Scientist: The target is a DUF3368 domain-containing protein from Mucilaginibacter.

Target sequence: MNNIVITEIQLAATFYRSGLLKYFNSDELAFHITDICYKHKILAINNDKLTAQKMVDAGLLKVVTLDESQMGEVDRLHHFYKPQFIVKTVTALVLAQQTGYKLLSQDDLLRETAAHDFKIRAINKGWLIEILVNEIRMMGETIDVDLVKQII

Starting minibinder: SEELRARRAEYKARRDEVRAEQNEALAEHPGDDERQDDIVEEYTEIVEAIGDVIGKITVLIFLEEQ

In silico complex, binder last:
Amino acid sequence: MNNIVITEIQLAATFYRSGLLKYFNSDELAFHITDICYKHKILAINNDKLTAQKMVDAGLLKVVTLDESQMGEVDRLHHFYKPQFIVKTVTALVLAQQTGYKLLSQDDLLRETAAHDFKIRAINKGWLIEILVNEIRMMGETIDVDLVKQII
Amino acid sequence: SEELRARRAEYKARRDEVRAEQNEALAEHPGDDERQDDIVEEYTEIVEAIGDVIGKITVLIFLEEQ
Repeated sequence: MNNIVITEIQLAATFYRSGLLKYFNSDELAFHITDICYKHKILAINNDKLTAQKMVDAGLLKVVTLDESQMGEVDRLHHFYKPQFIVKTVTALVLAQQTGYKLLSQDDLLRETAAHDFKIRAINKGWLIEILVNEIRMMGETIDVDLVKQII
Repeated sequence: SEELRARRAEYKARRDEVRAEQNEALAEHPGDDERQDDIVEEYTEIVEAIGDVIGKITVLIFLEEQ
């Protein structure tokens, strides 16, 4: 089972469009994003929004609303880490810490902080690709290498 | 691939340079929370774009060594 916290919808959308996720149902793989990260204005690419909605409908992407206690922790940690991380980024840290889920990010400072300060398993896109390719091959499936190269 | 690893190292060095530039920019605006949040967001986008290139090279190395 792969539960993966993300900070941006494009990370999940990239994997969905790659075709790698078709081998997994929602019981085997799910991305998790806070509502603050989901709604963030970063690059309103219509294709990514449509893909994210398809993933939500399929149970492959879960949008999480943090409660008041969790948002209090977000505020505390944001003040502790500022200026290095903005509020939306801290919401992902709190979600990953409290769930024990992996954190996927292309930001090396975020991954380093998550691992050292929170004991979160923080991975990048390449590492997730290796995990999924290996799991698909263990299922006995063949993978189109050209599709894997397109994700990157 | 020796060439791919050398290219990846170049991008890692560029990311370090971007981080140094970010820290310089933050230091120009002490106590200006709004400006510092904008700086962090702008530079995080650049770092993530460099991270994407590093990741692409890493996947190419993985596929070659399969």

Colleague: Every structure and outcome here is a computed prediction, not a laboratory measurement.

Scientist: The first trial pairs D33→A and E41→K in the binder's second helix. D33 forms a salt bridge with target K82, and E41 hydrogen-bonds to target H40. Should this count as a gain-of-binding variant?

Colleague: No, it is predicted to lose binding heavily, and no reliable complex emerges. Removing acids near the target's K82, H40 and K41 may spoil the charge match, though neither substitution can be blamed individually.

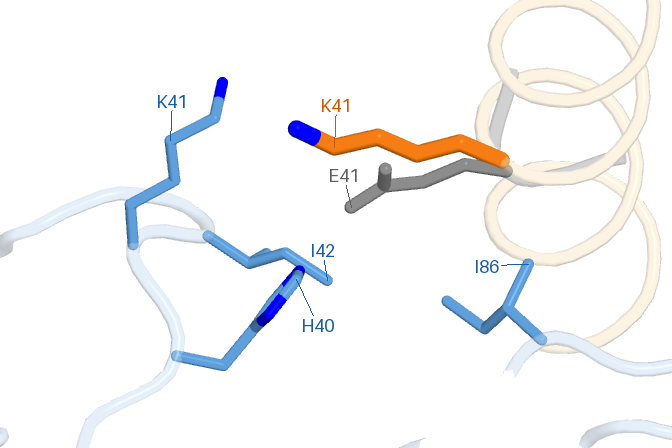
E41→K on the earlier pose near target H40, K41 and I86, with the old side chain gray, the new one orange and target residues blue. Here and below, any dashes link polar atoms that lie close in one sampled model; the description keeps to bonds found in a majority of the models.

Scientist: Suppose we swap in G51→Q, where the second helix makes a backbone hydrogen bond to target Q106. Is that an upgrade?

Colleague: No, a predicted downgrade. The glutamine rests against Q106 and the backbone bond disappears, though that small change may not explain the loss.

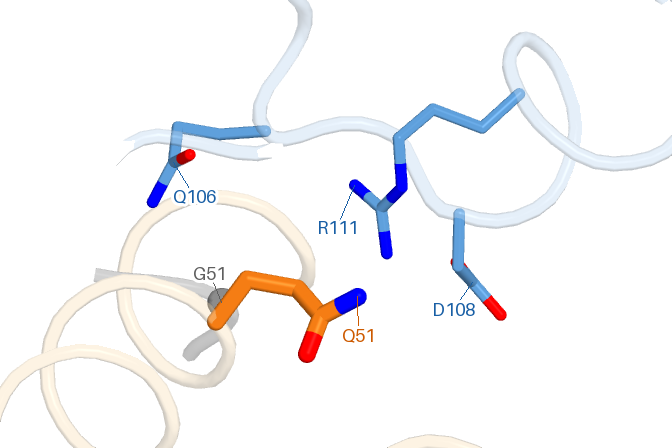
G51→Q with target Q106, D108 and R111.

Scientist: Characterise the effect of G51→Q together with A9→K, a first-helix position with no lasting target contact.

Colleague: Unfavourable: modelled binding suffers. Binder K9 also stays clear of the target. Q51 packs against Q106 and this time keeps the backbone bond, so that bond alone does not decide the outcome. Binder K56 loses its hydrogen bond to the backbone of target I152.

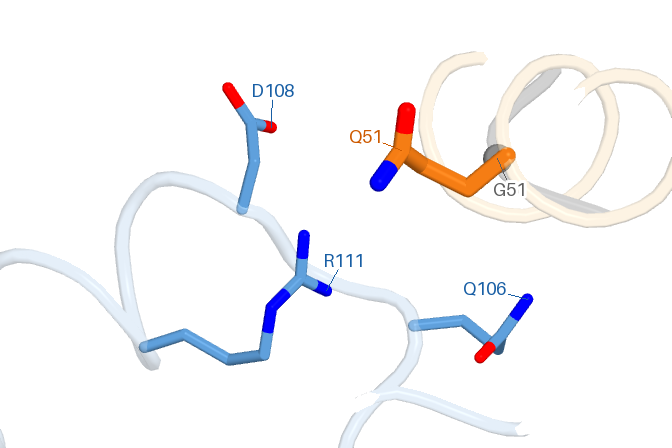
G51→Q beside target Q106, D108 and R111.

Scientist: If G51→Q comes with V53→I, a nearby position that makes no steady contact, does the binder lose grip?

Colleague: No, its predicted grip stays about the same. Binder I53 remains off the interface and Q51 leans on Q106. The contacts do not explain why this pair fares better than G51→Q alone.

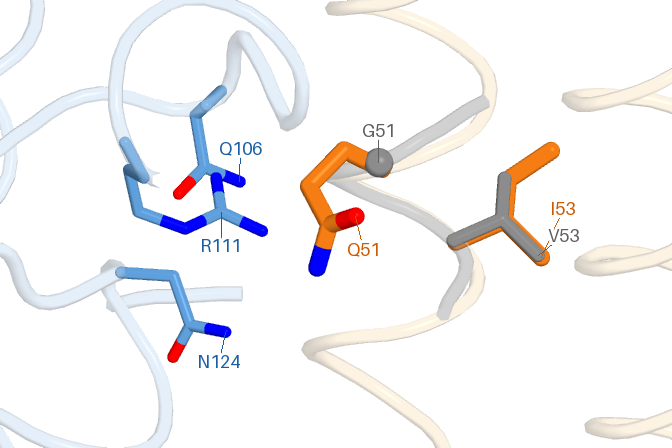
G51→Q and V53→I with target Q106, R111 and N124.

Scientist: L26, in the binder's first helix, packs against target P83. Is L26→R likely to be harmful?

Colleague: Yes, very harmful in the prediction, which finds no convincing pose. Leucine suits proline's nonpolar ring, whereas arginine probably brings an unwelcome charge to a loop that already carries target K82.

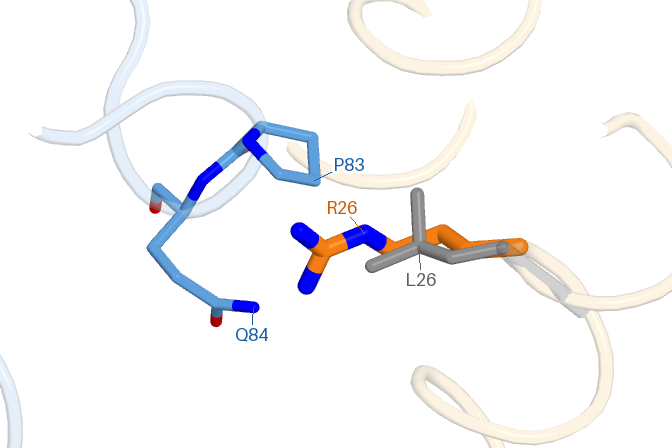
L26→R on the earlier pose, with target P83 and Q84.

Scientist: Binder Q36 meets the same proline from the second helix. Does Q36→F show enhanced affinity over the incumbent, our best design so far?

Colleague: No, predicted affinity is greatly diminished and the docking is uncertain. Aromatic rings often pair well with proline, but this one may be too bulky or rigid for the space.

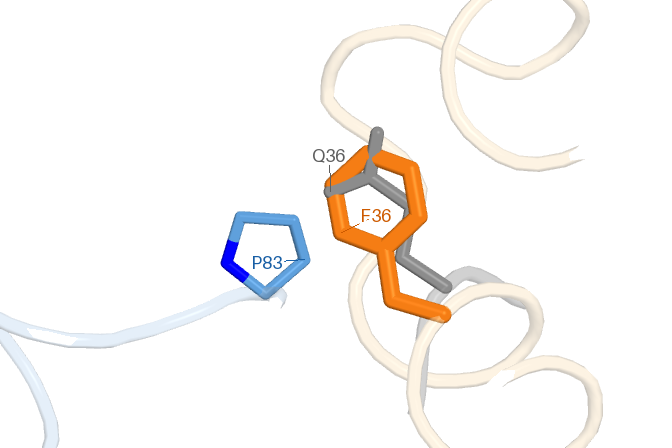
Q36→F with target P83.

Scientist: R19, in the binder's first helix, forms salt bridges with target D107 and D108 and touches L109. Is R19→K a gain-of-binding variant?

Colleague: No, it loses much of its predicted binding and has no dependable pose. The charge is unchanged, so the likely difference is arginine's broad guanidinium group, which can span neighbouring carboxylates better than lysine's amine.

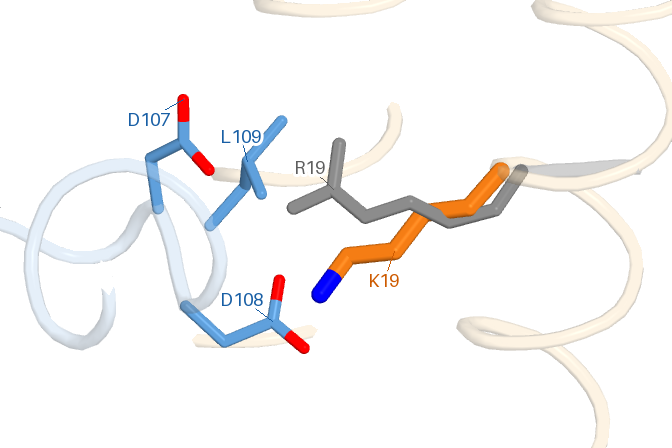
R19→K on the earlier pose, with target D107, D108 and L109.

Scientist: Suppose we combine E45→D and L63→Y in the second helix. E45 has no consistent contact, while L63 sits against target V148 and K149. An upgrade?

Colleague: No, a steep predicted downgrade, without a credible complex. Tyrosine may crowd the target helix, and aspartate favors helices less than glutamate does. Either could contribute.

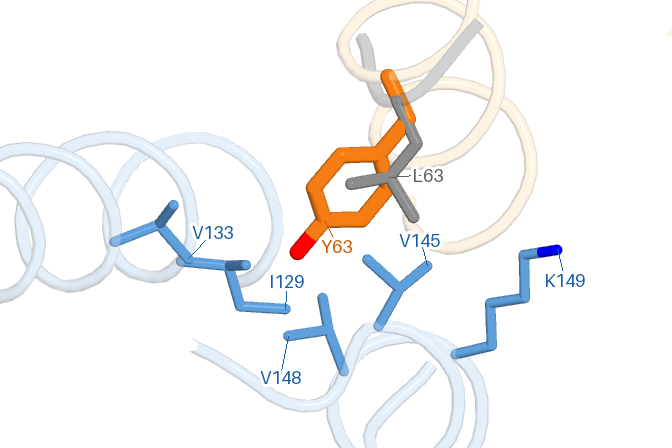
L63→Y on the earlier pose, with target I129, V133, V145, V148 and K149.

Scientist: What is the effect of R19→K plus G51→Q, changing both the arginine at target D107 and D108 and the glycine at Q106?

Colleague: Strongly unfavourable for predicted binding, with no settled pose. This resembles R19→K alone, so the glutamine does not appear to compensate. The starting design is still the incumbent.

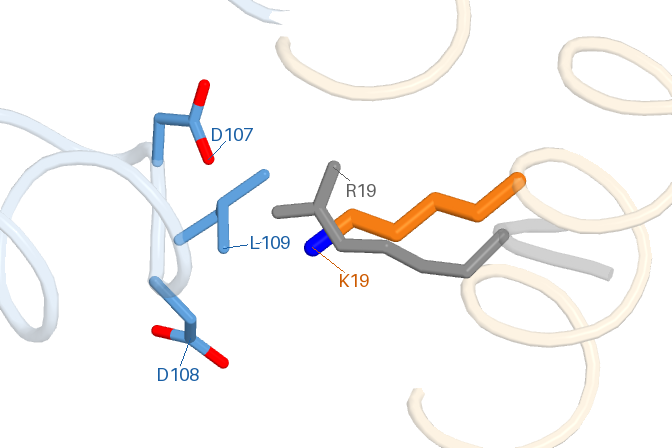
R19→K with target D107, D108 and L109.

Scientist: G55, in the binder's second helix, only grazes target I152. Would G55→D loosen the grip?

Colleague: No, the predicted grip tightens greatly, and this becomes the incumbent. The aspartate hydrogen-bonds to target Q106 and N124 and to the backbone of K125 and G126, nestling against the start of that helix. Backbone NH groups at a helix's beginning lack their usual partners, so a short carboxylate is probably an excellent cap. Binder E41 also gains a salt bridge with target K41.

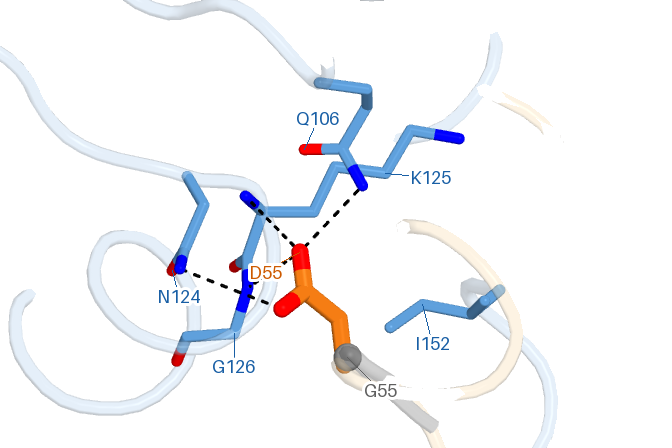
G55→D with target Q106, N124, K125, G126 and I152.

Scientist: On that design, first-helix R15 forms a salt bridge with target D108 but lies near the similarly charged target R111. Is R15→K likely to be harmful?

Colleague: Yes, harm is predicted. Lysine keeps the salt bridge and packing at D108 and avoids R111, so the local contacts do not explain the drop. Farther away, binder L63 loses touch with target V148, while binder V40 gains target P83 and F85.

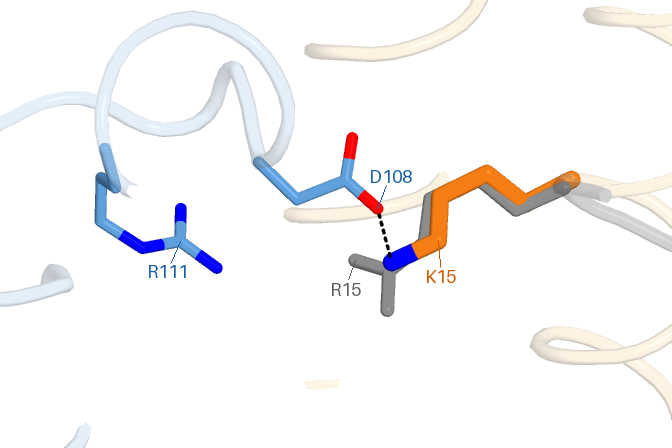
R15→K with target D108 and R111.

Scientist: Does D55→Y enhance affinity over the incumbent? It replaces the aspartate bonded to target Q106, N124 and the K125 and G126 backbone.

Colleague: No, computed affinity is sharply diminished. Tyrosine lies against target K125, G126, I129 and I152 but makes none of those hydrogen bonds. The site appears to reward a compact acceptor more than added bulk.

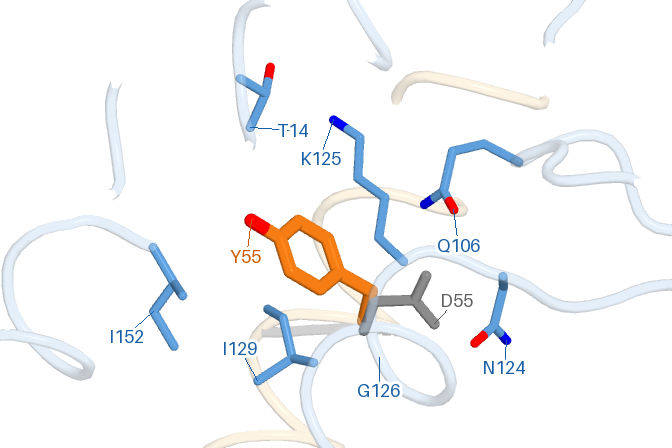
D55→Y with target Q106, N124, K125, G126, I129 and I152.

Scientist: E24, in the binder's first helix, has no stable contact with the target. Should E24→A count as a gain of binding?

Colleague: No, the prediction is neutral, and the incumbent stays. Alanine makes no contact either and suits a helix, so presumably little is disturbed.

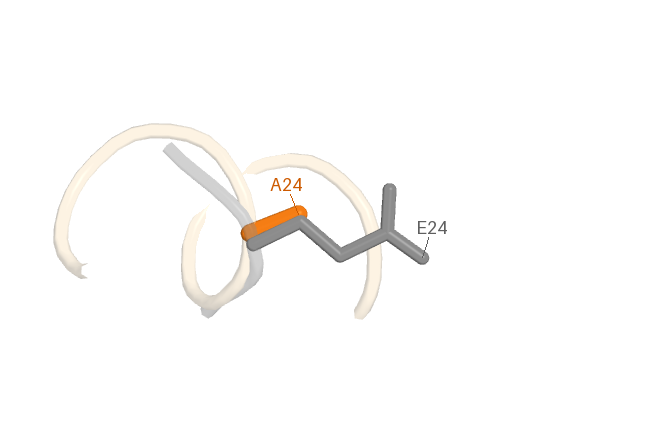
E24→A, with no target residue close enough to draw.

Scientist: Suppose we introduce K56→N and L63→Y in the second helix. K56 touches target I152, and L63 packs against V145, V148 and K149. Is that an upgrade?

Colleague: No, a large predicted downgrade. Asparagine keeps I152 and adds a hydrogen bond to target K125, but tyrosine retains only V148. Binder D52 also loses its bond to Q106, and D55 its bond to the G126 backbone. Both variants containing Y63 fare badly, which casts suspicion on the ring without isolating it.

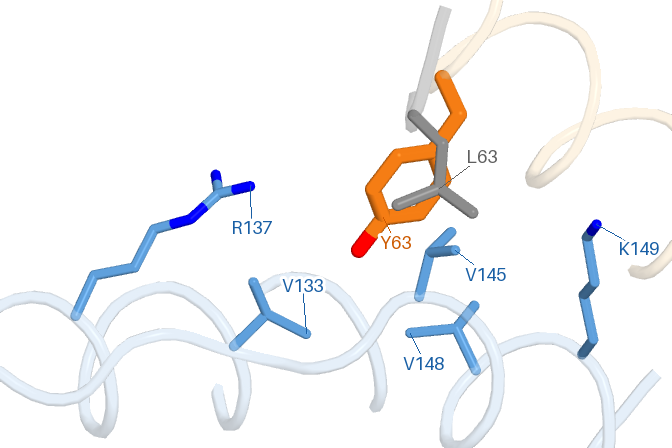
L63→Y with target V133, R137, V145, V148 and K149.

Scientist: Characterise R19→E with D55→G. These replace the arginine paired with target D107 and D108 and the aspartate at target K125 and G126.

Colleague: Highly unfavourable: predicted binding suffers and no trustworthy pose remains. Glycine gives up the helix cap, and glutamate presumably repels the target's aspartates. The starting design docks with G55, which points to the charge reversal as the reason the pose is lost.

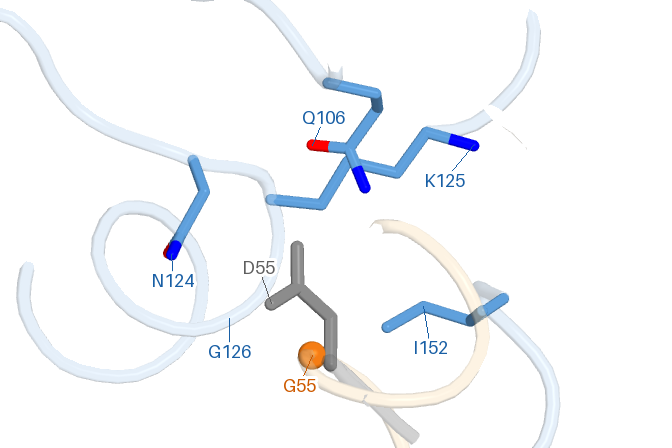
D55→G on the earlier pose, with target Q106, N124, K125, G126 and I152.

Scientist: Now take E21→A with G51→Q. First-helix E21 has no regular contact, and G51 only brushes target Q106 in the incumbent. Would the grip loosen?

Colleague: No, it is predicted to tighten, and both substitutions enter the new incumbent. Binder A21 stays off the interface, while Q51 packs against Q106 and hydrogen-bonds to target R111. Binder E48 no longer sits against the like-charged target D107. Glutamine gave no gain in earlier trials, so D55 may position it to reach R111, but a contribution from E21→A cannot be excluded.

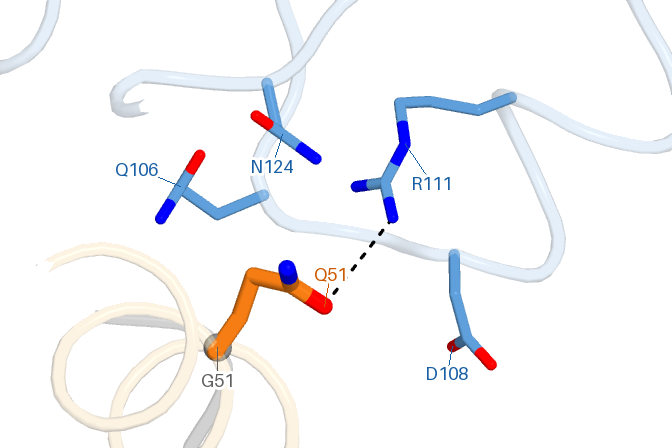
G51→Q with target Q106, D108, R111 and N124.

Scientist: Is R15→M with E48→S likely to be harmful? Binder R15 pairs with target D108 near R111, and second-helix E48 touches target Q106 near the acidic E8.

Colleague: No, the prediction is about neutral, so neither is kept. Methionine packs against D108 without a salt bridge, and serine hardly reaches Q106. Relief of like-charge repulsion may offset the lost contacts. In this pairing, at least, the R15 salt bridge looks dispensable.

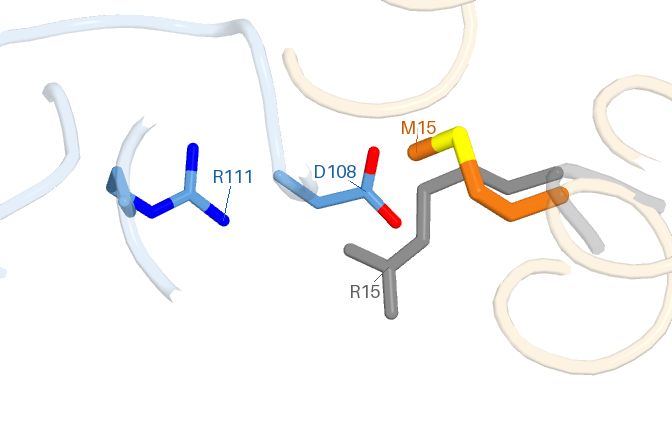
R15→M with target D108 and R111.

Scientist: Does E45→A with Q66→M enhance affinity? Binder E45 now forms a salt bridge with target K41, and Q66, at the binder's C-terminus, hydrogen-bonds to target R137.

Colleague: No, predicted affinity is comparable, and the incumbent stands. Alanine loses the contact, while methionine rests against R137. Both polar interactions may be peripheral and worth little, or the effects may cancel.

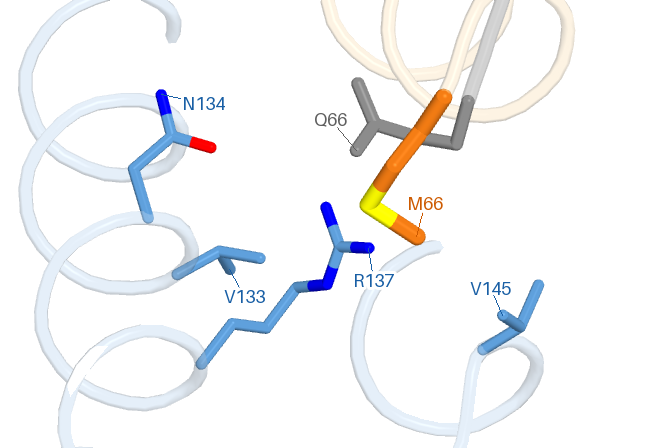
Q66→M with target V133, N134, R137 and V145.

Scientist: Which design is best overall?

Colleague: The one carrying E21→A, G51→Q and G55→D. It has a confidently modelled interface and is predicted to bind far better than the start.

Final sequence: SEELRARRAEYKARRDEVRAAQNEALAEHPGDDERQDDIVEEYTEIVEAIQDVIDKITVLIFLEEQ

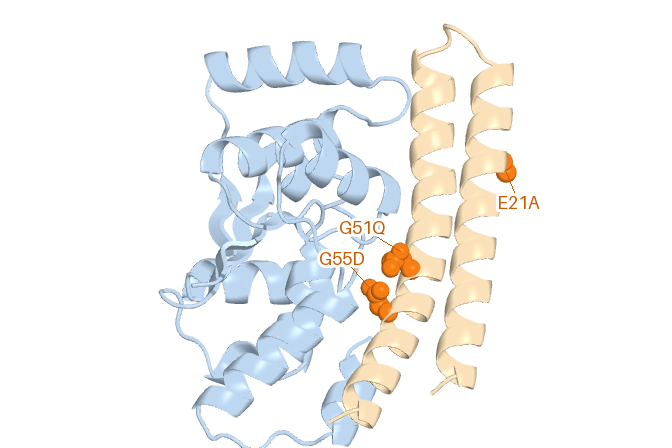
The final complex, with the target pale blue, the binder pale orange and the side chains that differ from the start as orange spheres.

Scientist: What does this target want from a binder?

Colleague: The predictions favor aspartate at binder position 55, capping the target helix at K125 and G126, and arginine at 19, spanning target D107 and D108. With D55 present and alongside A21, they favor glutamine at 51, reaching target Q106 and R111. They prefer leucine at 26 and glutamine at 36 against target P83. Less certainly, because these changed only in pairs, they support leucine at 63 against target V145, V148 and K149, and acids at 33 and 41 facing target K82, H40 and K41.

Binder positions 24, 45, 48 and 66 look more forgiving, though only 24 changes alone. The predictions argue against lysine at 15 or 19, an acid at 19, arginine at 26, and aromatic rings at 36, 55 and probably 63. Keeping the right charge or adding bulk is not enough here: the favored side chains also match the shape and hydrogen-bonding needs of their sites.